Client: The target is the ribonuclease P protein component from the Solemya velesiana gill symbiont, and the binder is a nanobody.

Target sequence: MTAVKARFPRSSRLLKPAEFSRVFERPGKSVDNCFTVFYRSNDLEGPRLGLAISKKNVRRAVDRNLIKRLIRESFRIRQPQLGGLDIIVMARRNLPIGDRSALRDSLDKHWSNLVKRNKKR

Starting nanobody: QVQLVESGGGLVQAGGSLTLSCVASGRISDEYWMGWFRQAPGKEREFVAAILGIIGVTNYADSVKGRFTISRDDAKNTVYLQMNSLKPEETAVYYCAAQDILKDSIRSGEADYWGQGTQVTVSS

The two are predicted to dock like this:
């Protein structure tokens, strides 16, 4: 068993517009200065992740790609704990792009919030 | 501070098409839903469609899926509702609305800003 091959397969992605729209119909929310995270229960074996990293909030393409990688990496590590949630992560305007530690800490807090709320249900 | 102004309403025969426009007079954050509700005489106002500016995600009432299309022109601060295959029961005042994404569901009928409405009449 190794973490080296922890993958982000297509079955763990929100890709279709209808999948995003479903979350926004009745979302749970977790918000801080770095990210807004929307989530909704699904009837699947595990979580799915959608990304909403807009040009208006994160202007440079290289920064958008960095943030997407950070989110995916963080999600992948926490995936076994998240349960059956469809999750959308949005980047906030003015997030501290140069402080990767702050971004990772923010994501970890969001995942912890989602785990707590999923257990209560 | 923000005003929403609708246009494009009018009279159309059943099966016809109309395009509604909604222009915001101030800047609305792209973290707002913008969309449309409608109210027929004697009925409660109901959700029609909305679009989220930051990512372009759309949401439609079941009764209009496949016939109505919502879109946004960021440069003009304008949202459009293309309505095709109109039915007489879709006669109503159509209201533009904008709602912070962090509030309740867009479908709730609560919004931070409302337009004054535009009449759409679909004749048999």
């Amino acid at each position: 068993m190794t973490a080296v091959k922890a993958r982000f397969p297509r079955s763990s992605r929100l890709l279709k517009p209808a999948e995003f729209s479903r979350v926004f119909e009745r979302p749970g929310k977790s918000v801080d200065n770095c990210f807004t995270v929307f989530y909704r229960s699904n009837d699947l074996e595990g979580p799915r992740l959608g990304l909403a990293i807009s040009k208006k909030n994160v202007r440079r393409a290289v920064d958008r790609n960095l943030i997407k990688r950070l989110i995916r990496e963080s999600f992948r590590i926490r995936q076994p704990q998240l349960g059956g949630l469809d999750i959308i992560v949005m980047a906030r305007r003015n997030l501290p792009i140069g402080d990767r530690s702050a971004l990772r800490d923010s994501l970890d807090k969001h995942w912890s919030n989602l785990v707590k709320r999923n257990k209560k249900r | 501070q923000v005003q929403l102004v609708e246009s494009g309403g009018g009279l159309v025969q059943a099966g016809g098409s109309l395009t509604l426009s909604c222009v915001a007079s101030g800047r609305i954050s792209d973290e707002y839903w913008m969309g449309w509700f409608r109210q027929a005489p004697g009925k409660e106002r109901e959700f029609v469609a909305a679009i989220l500016g930051i990512i372009g995600v759309t949401n439609y009432a079941d009764s209009v899926k496949g016939r109505f299309t919502i879109s946004r022109d960021d440069a003009k601060n304008t949202v459009y509702l293309q309505m095709n295959s109109l039915k007489p029961e879709e006669t109503a005042v159509y209201y533009c609305a904008a709602q912070d994404i962090l509030k309740d569901s867009i479908r709730s009928g609560e919004a931070d800003y409302w337009g004054q409405g535009t009449q759409v009449t679909v004749s048999s």

What is the site like?

Consultant: Its helices and strands present hydrophobic F20, F24, V31, F38 and M90, alongside polar S21, E25, R26, K29 and K56. Every structure and outcome here is computed, with no measured affinity behind it. Numbering runs sequentially along each chain, without an antibody scheme.

Client: With the starting nanobody as the working design, what does L52F in CDR2 do?

Consultant: It is predicted to impair binding. Leucine rests against target F24, whereas phenylalanine meets target M90, and binder I54 and I101 lose their M90 contacts. The ring may crowd its neighbours.

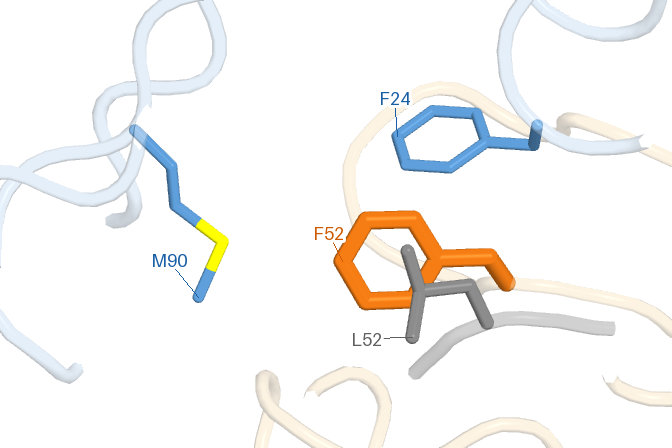
L52F beside target F24 and M90, with the old side chain gray, the new one orange and target residues blue. The close-ups each come from a single predicted structure, whose polar contacts are dashed; the text counts only contacts that most of the models share.

Client: And I54F, in the same loop?

Consultant: It ranks lower. The ring keeps isoleucine's contacts with target S54 and M90 and adds A52, while binder D30 gains a hydrogen bond to S54. However, binder R107 loses its salt bridge to target E25, which may outweigh those gains.

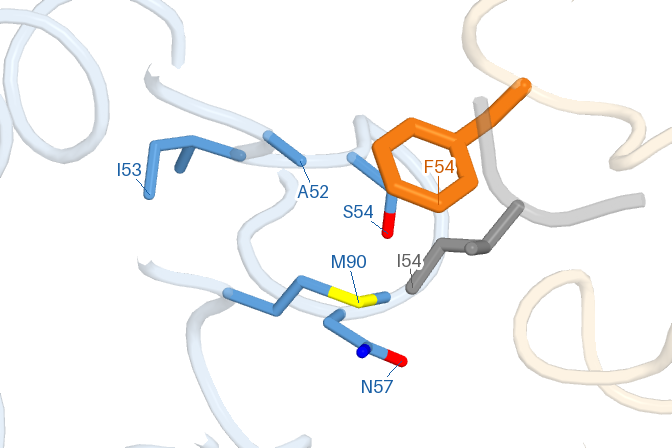
I54F with target A52, S54 and M90.

Client: What about V57M, also in CDR2?

Consultant: Predicted binding is reduced. Both side chains touch target F20, S21 and F24, so the longer methionine finds no new partner. The R107 bridge to target E25 disappears again, a possible cause.

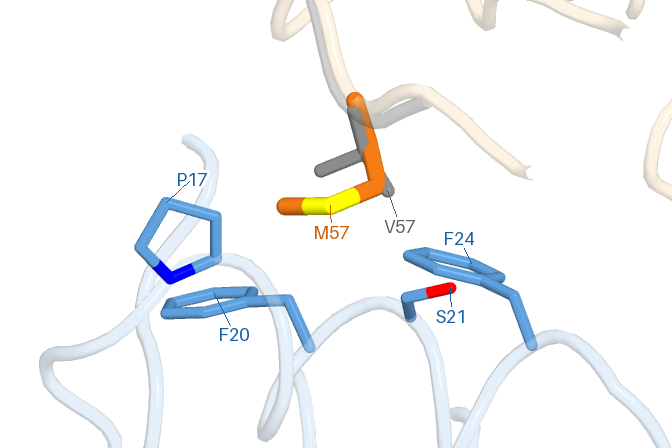
V57M with target P17, F20, S21 and F24.

Client: Suppose a step spans all three CDRs, with E31Y, L52E, I101Q and S105Y?

Consultant: It ranks far lower and cannot be placed reliably. Originally, E31 and S105 hydrogen-bond to target N57 and the E25 backbone, while L52 and I101 cover target F24, F38 and M90. Polar groups may suit that greasy patch poorly, but no edit is isolated.

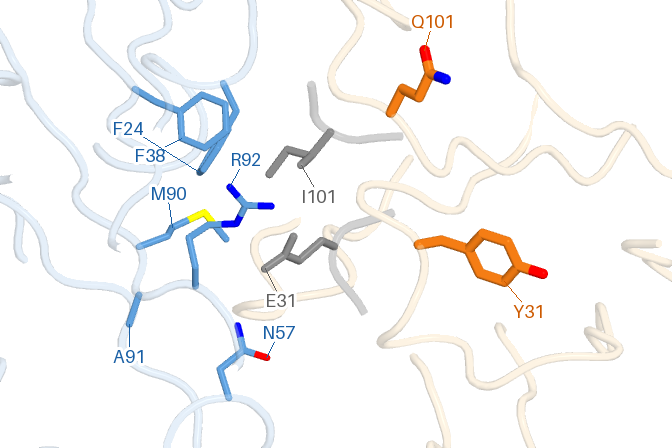
E31Y and I101Q laid onto the earlier pose, near target F24, F38, N57 and M90.

Client: How about E31V with L52Y?

Consultant: The pair is predicted to bind much more weakly, with no dependable pose. Valine cannot make glutamate's hydrogen bond to target N57, and tyrosine may be too bulky for leucine's place against target F24. Either could contribute.

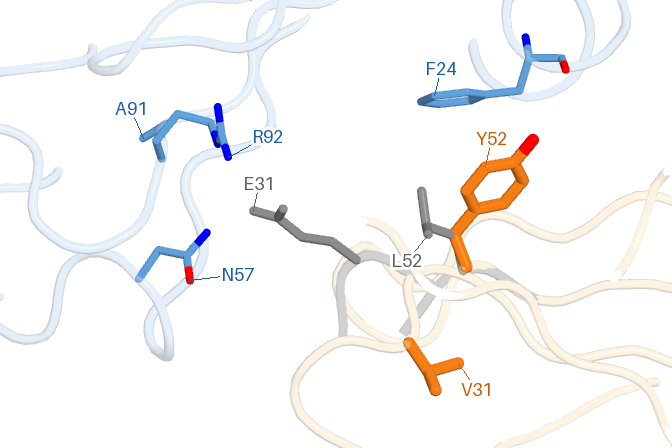
L52Y and E31V laid onto the earlier pose, near target F24 and N57.

Client: What of D30A, E31Q, L102V and S105G, in CDR1 and CDR3?

Consultant: Predicted binding is greatly reduced. The original residues meet target K56, N57, V31 and E25, respectively. Three become smaller, which could loosen both loops, though the new pose is too uncertain to tell.

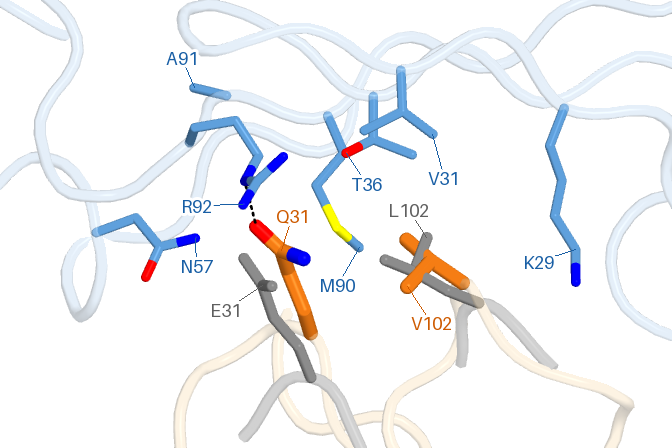
E31Q and L102V with target K29, V31, N57 and M90.

Client: And N59H in CDR2 with I101S in CDR3?

Consultant: They are predicted to destabilize the complex severely, leaving its geometry unclear. N59 only grazes target S21 and E25, whereas I101 lies against target F38 and M90. Small, polar serine plausibly gives up that packing, but histidine may share the blame.

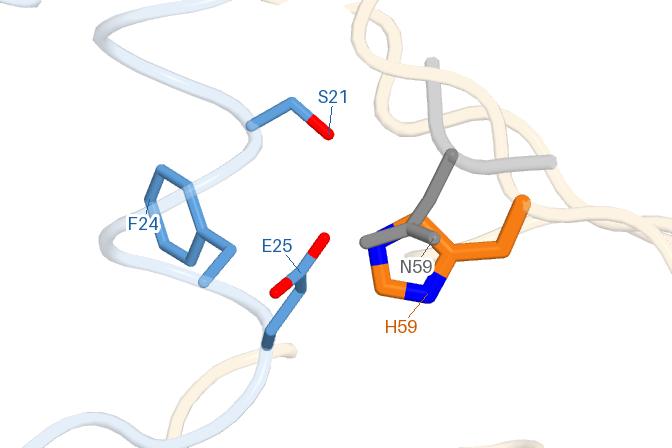
N59H with target S21, F24 and E25.

Client: What happens with K103E and D104W in CDR3?

Consultant: This step ranks far lower, again without a trustworthy pose. Beforehand, the K103 backbone hydrogen-bonds to target K29, which D104 brushes. A charge reversal beside a bulky ring might reshape the loop.

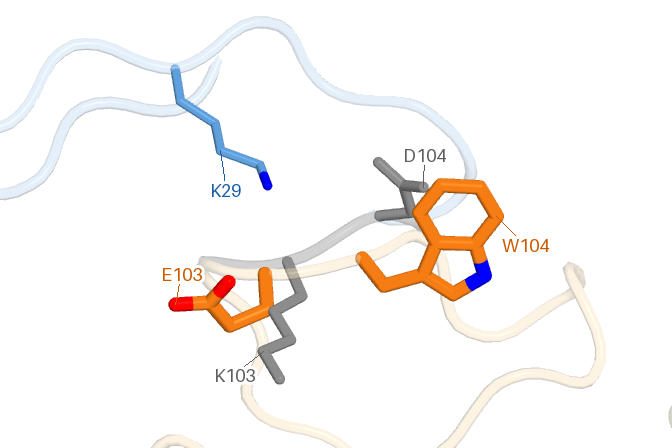
D104W and K103E beside target K29.

Client: How do D30S, K103A, S105N and A111Y fare?

Consultant: Together they are predicted to improve binding, and all four enter the working design. S30 has less contact with target K56 than aspartate, and A103 loses the backbone bond to target K29. Position 105 trades a hydrogen bond to the target E25 backbone for packing against R26, while position 111 has no lasting contact either way.

Elsewhere, binder L102 gains target K29 and F38, and the binder G53 backbone bonds to K56. The loops may settle better, though no single edit can take the credit.

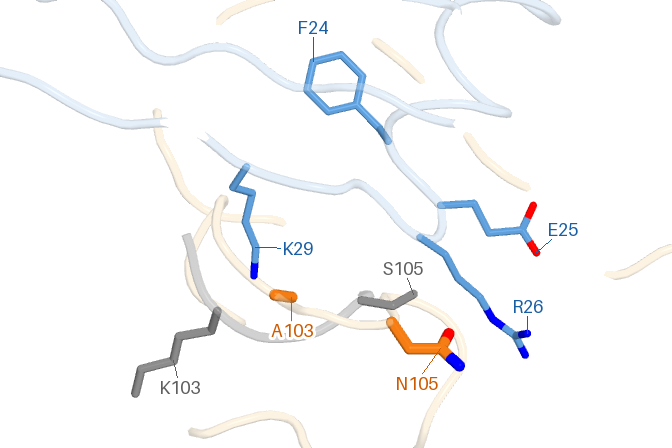
S105N and K103A with target F24, E25, R26 and K29.

Client: What does Q99V in CDR3 do from there?

Consultant: It is predicted to stabilize the complex, so it is kept. Neither residue steadily touches the target, but binder N59 gains a hydrogen bond to target E25. The effect may be indirect, through loop shape.

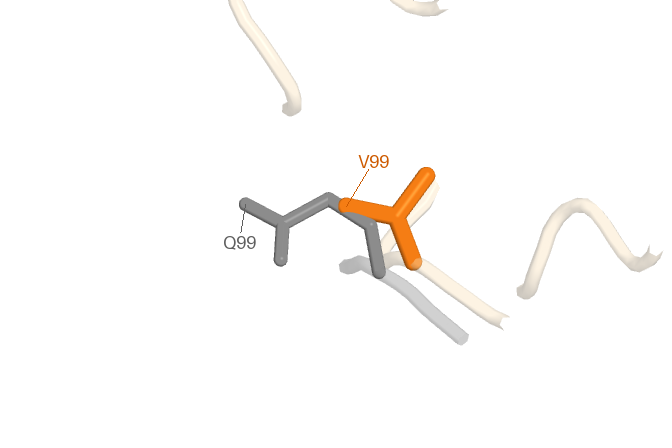
Q99V, with no target residue close enough to draw.

Client: And G53L in CDR2 with E110K in CDR3?

Consultant: This variant is predicted to bind more tightly and becomes the working design. G53 by now only skims target K56, whereas L53 makes a backbone hydrogen bond to it. Replacing flexible glycine may steady that backbone. Position 110 has no stable contact before or after, but its charge reversal could also matter.

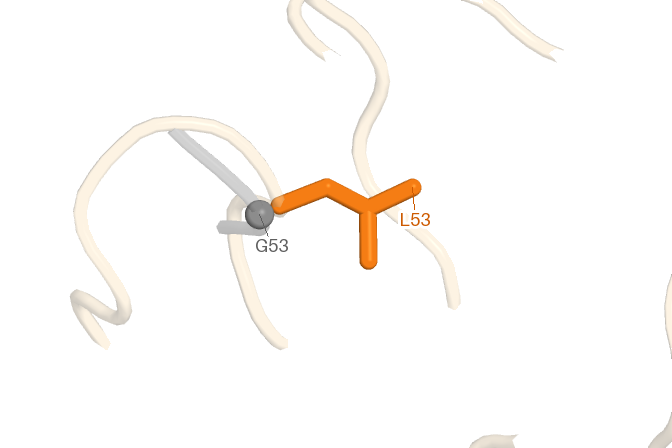
G53L, with no target residue near enough to show.

Client: What if S30D and N105S restore two starting residues?

Consultant: That ranks lower than the working design. D30 gains salt bridges to target K56 and R93, but S105 gives up close packing on target R26. The hydrogen bonds from binder L53 to K56 and N59 to E25 also vanish. New salt bridges apparently need not repay losses elsewhere.

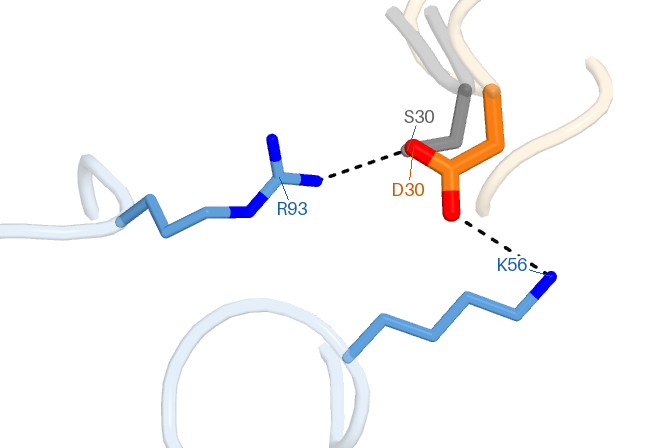
S30D with target K56 and R93.

Client: How about I101M and D104E?

Consultant: Predicted binding is essentially unchanged, and the working design stays. Methionine keeps target F38 and M90 but loses F24, and glutamate loses aspartate's salt bridge to target K29. Binder I54 gains contact with M90 as E31 loses it. These contacts do not clearly explain the even result.

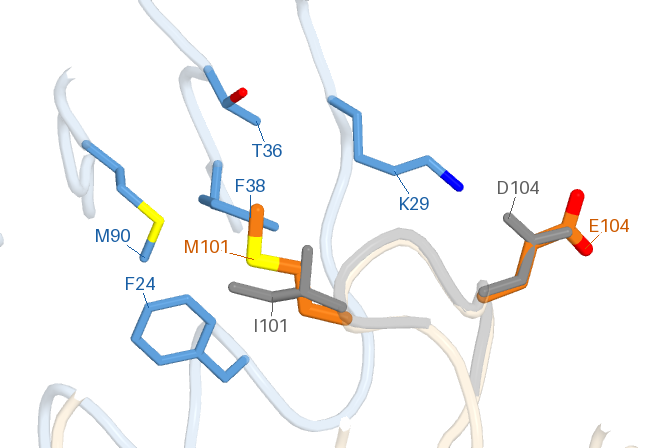
I101M and D104E with target F24, K29, F38 and M90.

Client: And N105L alone?

Consultant: It is predicted to impair binding greatly. Leucine still lies against target R26, but binder I106 loses its backbone-to-backbone hydrogen bond with target E25, and neither I106 nor R107 packs there any longer. Asparagine may help position this stretch of CDR3.

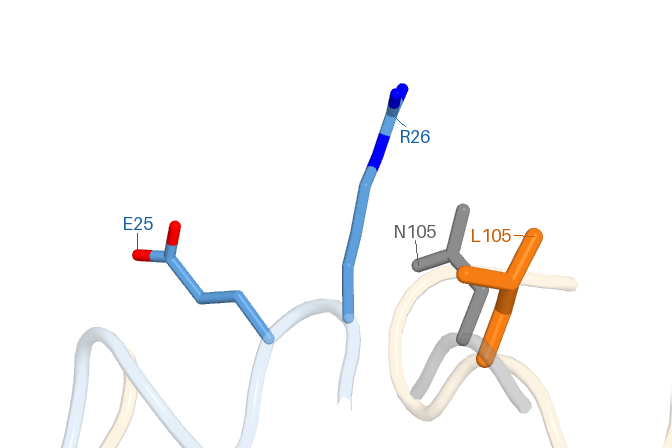
N105L beside target E25 and R26.

Client: What about I55V, I101T, L102I and N105Y together?

Consultant: They rank far lower, and no convincing pose emerges. In the working design, I55 and I101 share target F24, L102 fits against target K29, V31 and F38, and N105 meets target R26. Altered size, polarity and branching could each disturb that fit.

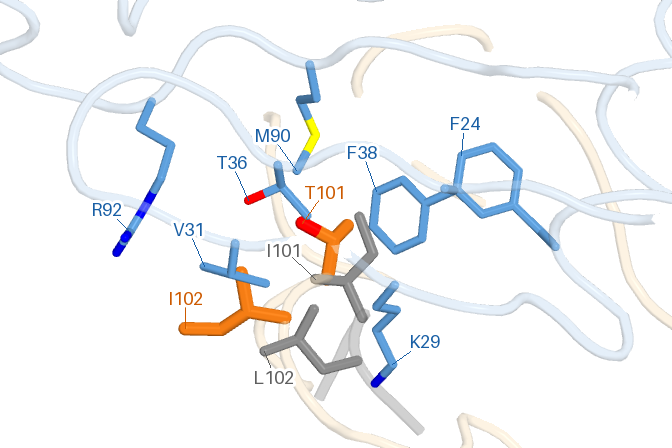
L102I and I101T with target F24, K29, V31, F38 and M90.

Client: What does D104Y do?

Consultant: Predicted binding is sharply reduced. Neutral tyrosine cannot keep aspartate's salt bridge to target K29 and only brushes R26, P27 and K29. Binder N105 and I106 also lose their hold on target R26 and E25. Since the D104E variant loses the bridge at little overall cost, this wider disruption may matter more.

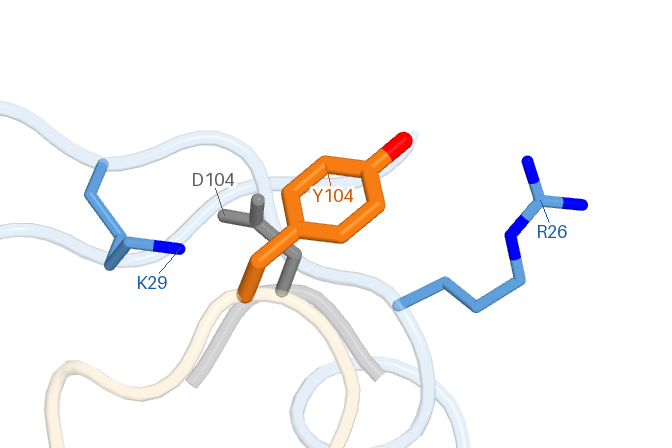
D104Y beside target R26 and K29.

Client: And L52F combined with I54A?

Consultant: That is predicted to destabilize the complex greatly. F52 keeps target F24 and adds M90, but binder I101 again loses M90. Alanine scarcely reaches target S54, where isoleucine packs, and binder L53 loses its bond to K56. Shrinking a neighbour does not appear to accommodate the ring.

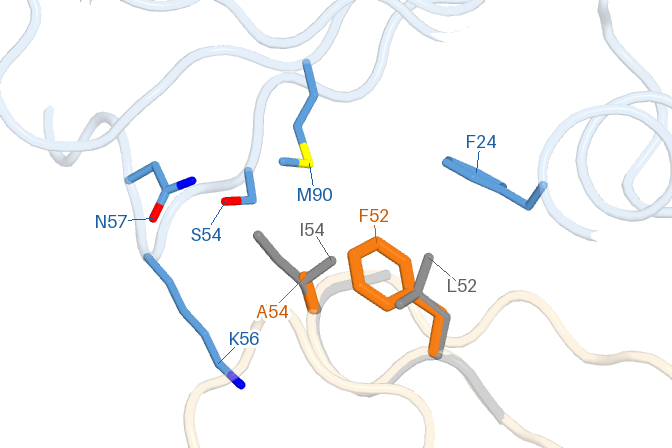
L52F and I54A with target F24, S54, K56 and M90.

Client: Which design ranks highest overall?

Consultant: The working design carrying D30S, G53L, Q99V, K103A, S105N, E110K and A111Y. It is predicted to bind far more tightly than the start, with a confidently modelled interface.

Final sequence: QVQLVESGGGLVQAGGSLTLSCVASGRISSEYWMGWFRQAPGKEREFVAAILLIIGVTNYADSVKGRFTISRDDAKNTVYLQMNSLKPEETAVYYCAAVDILADNIRSGKYDYWGQGTQVTVSS

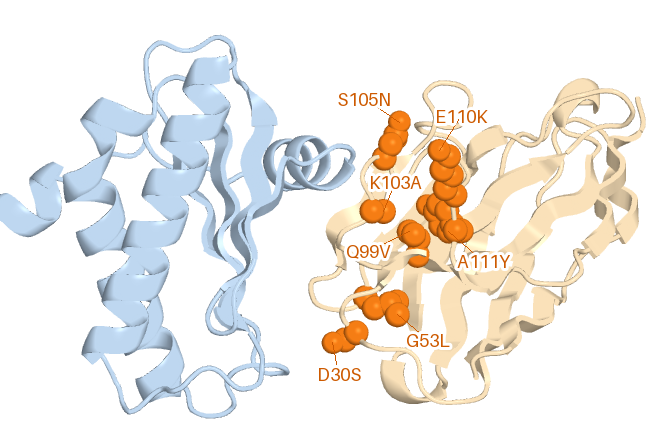
The final complex, with the target pale blue, the binder pale orange and side chains that differ from the start as orange spheres.

Client: So what does this target want from a binder?

Consultant: The predictions favor a hydrophobic centre: binder W33 and aliphatic L52, I55 and I101 around target F24, with I101 and L102 covering F38, V57 against F20, and I54 against S54. Methionine at 101 appears tolerated, at least alongside D104E.

Around that centre, they favor polar partners: binder E31 for target N57, T58 and N59 for S21, D74 and the L53 backbone for K56, an acidic residue at 104 near K29, and asparagine at 105 against R26. Target E25 is held by N59, R107 and the I106 backbone.

They disfavor aromatic rings at binder 52, 54 and 104, methionine at 57, leucine at 105 and, judging only from combined edits, polar residues at 101. Above all, they favor edits that preserve the contacts of neighbouring residues.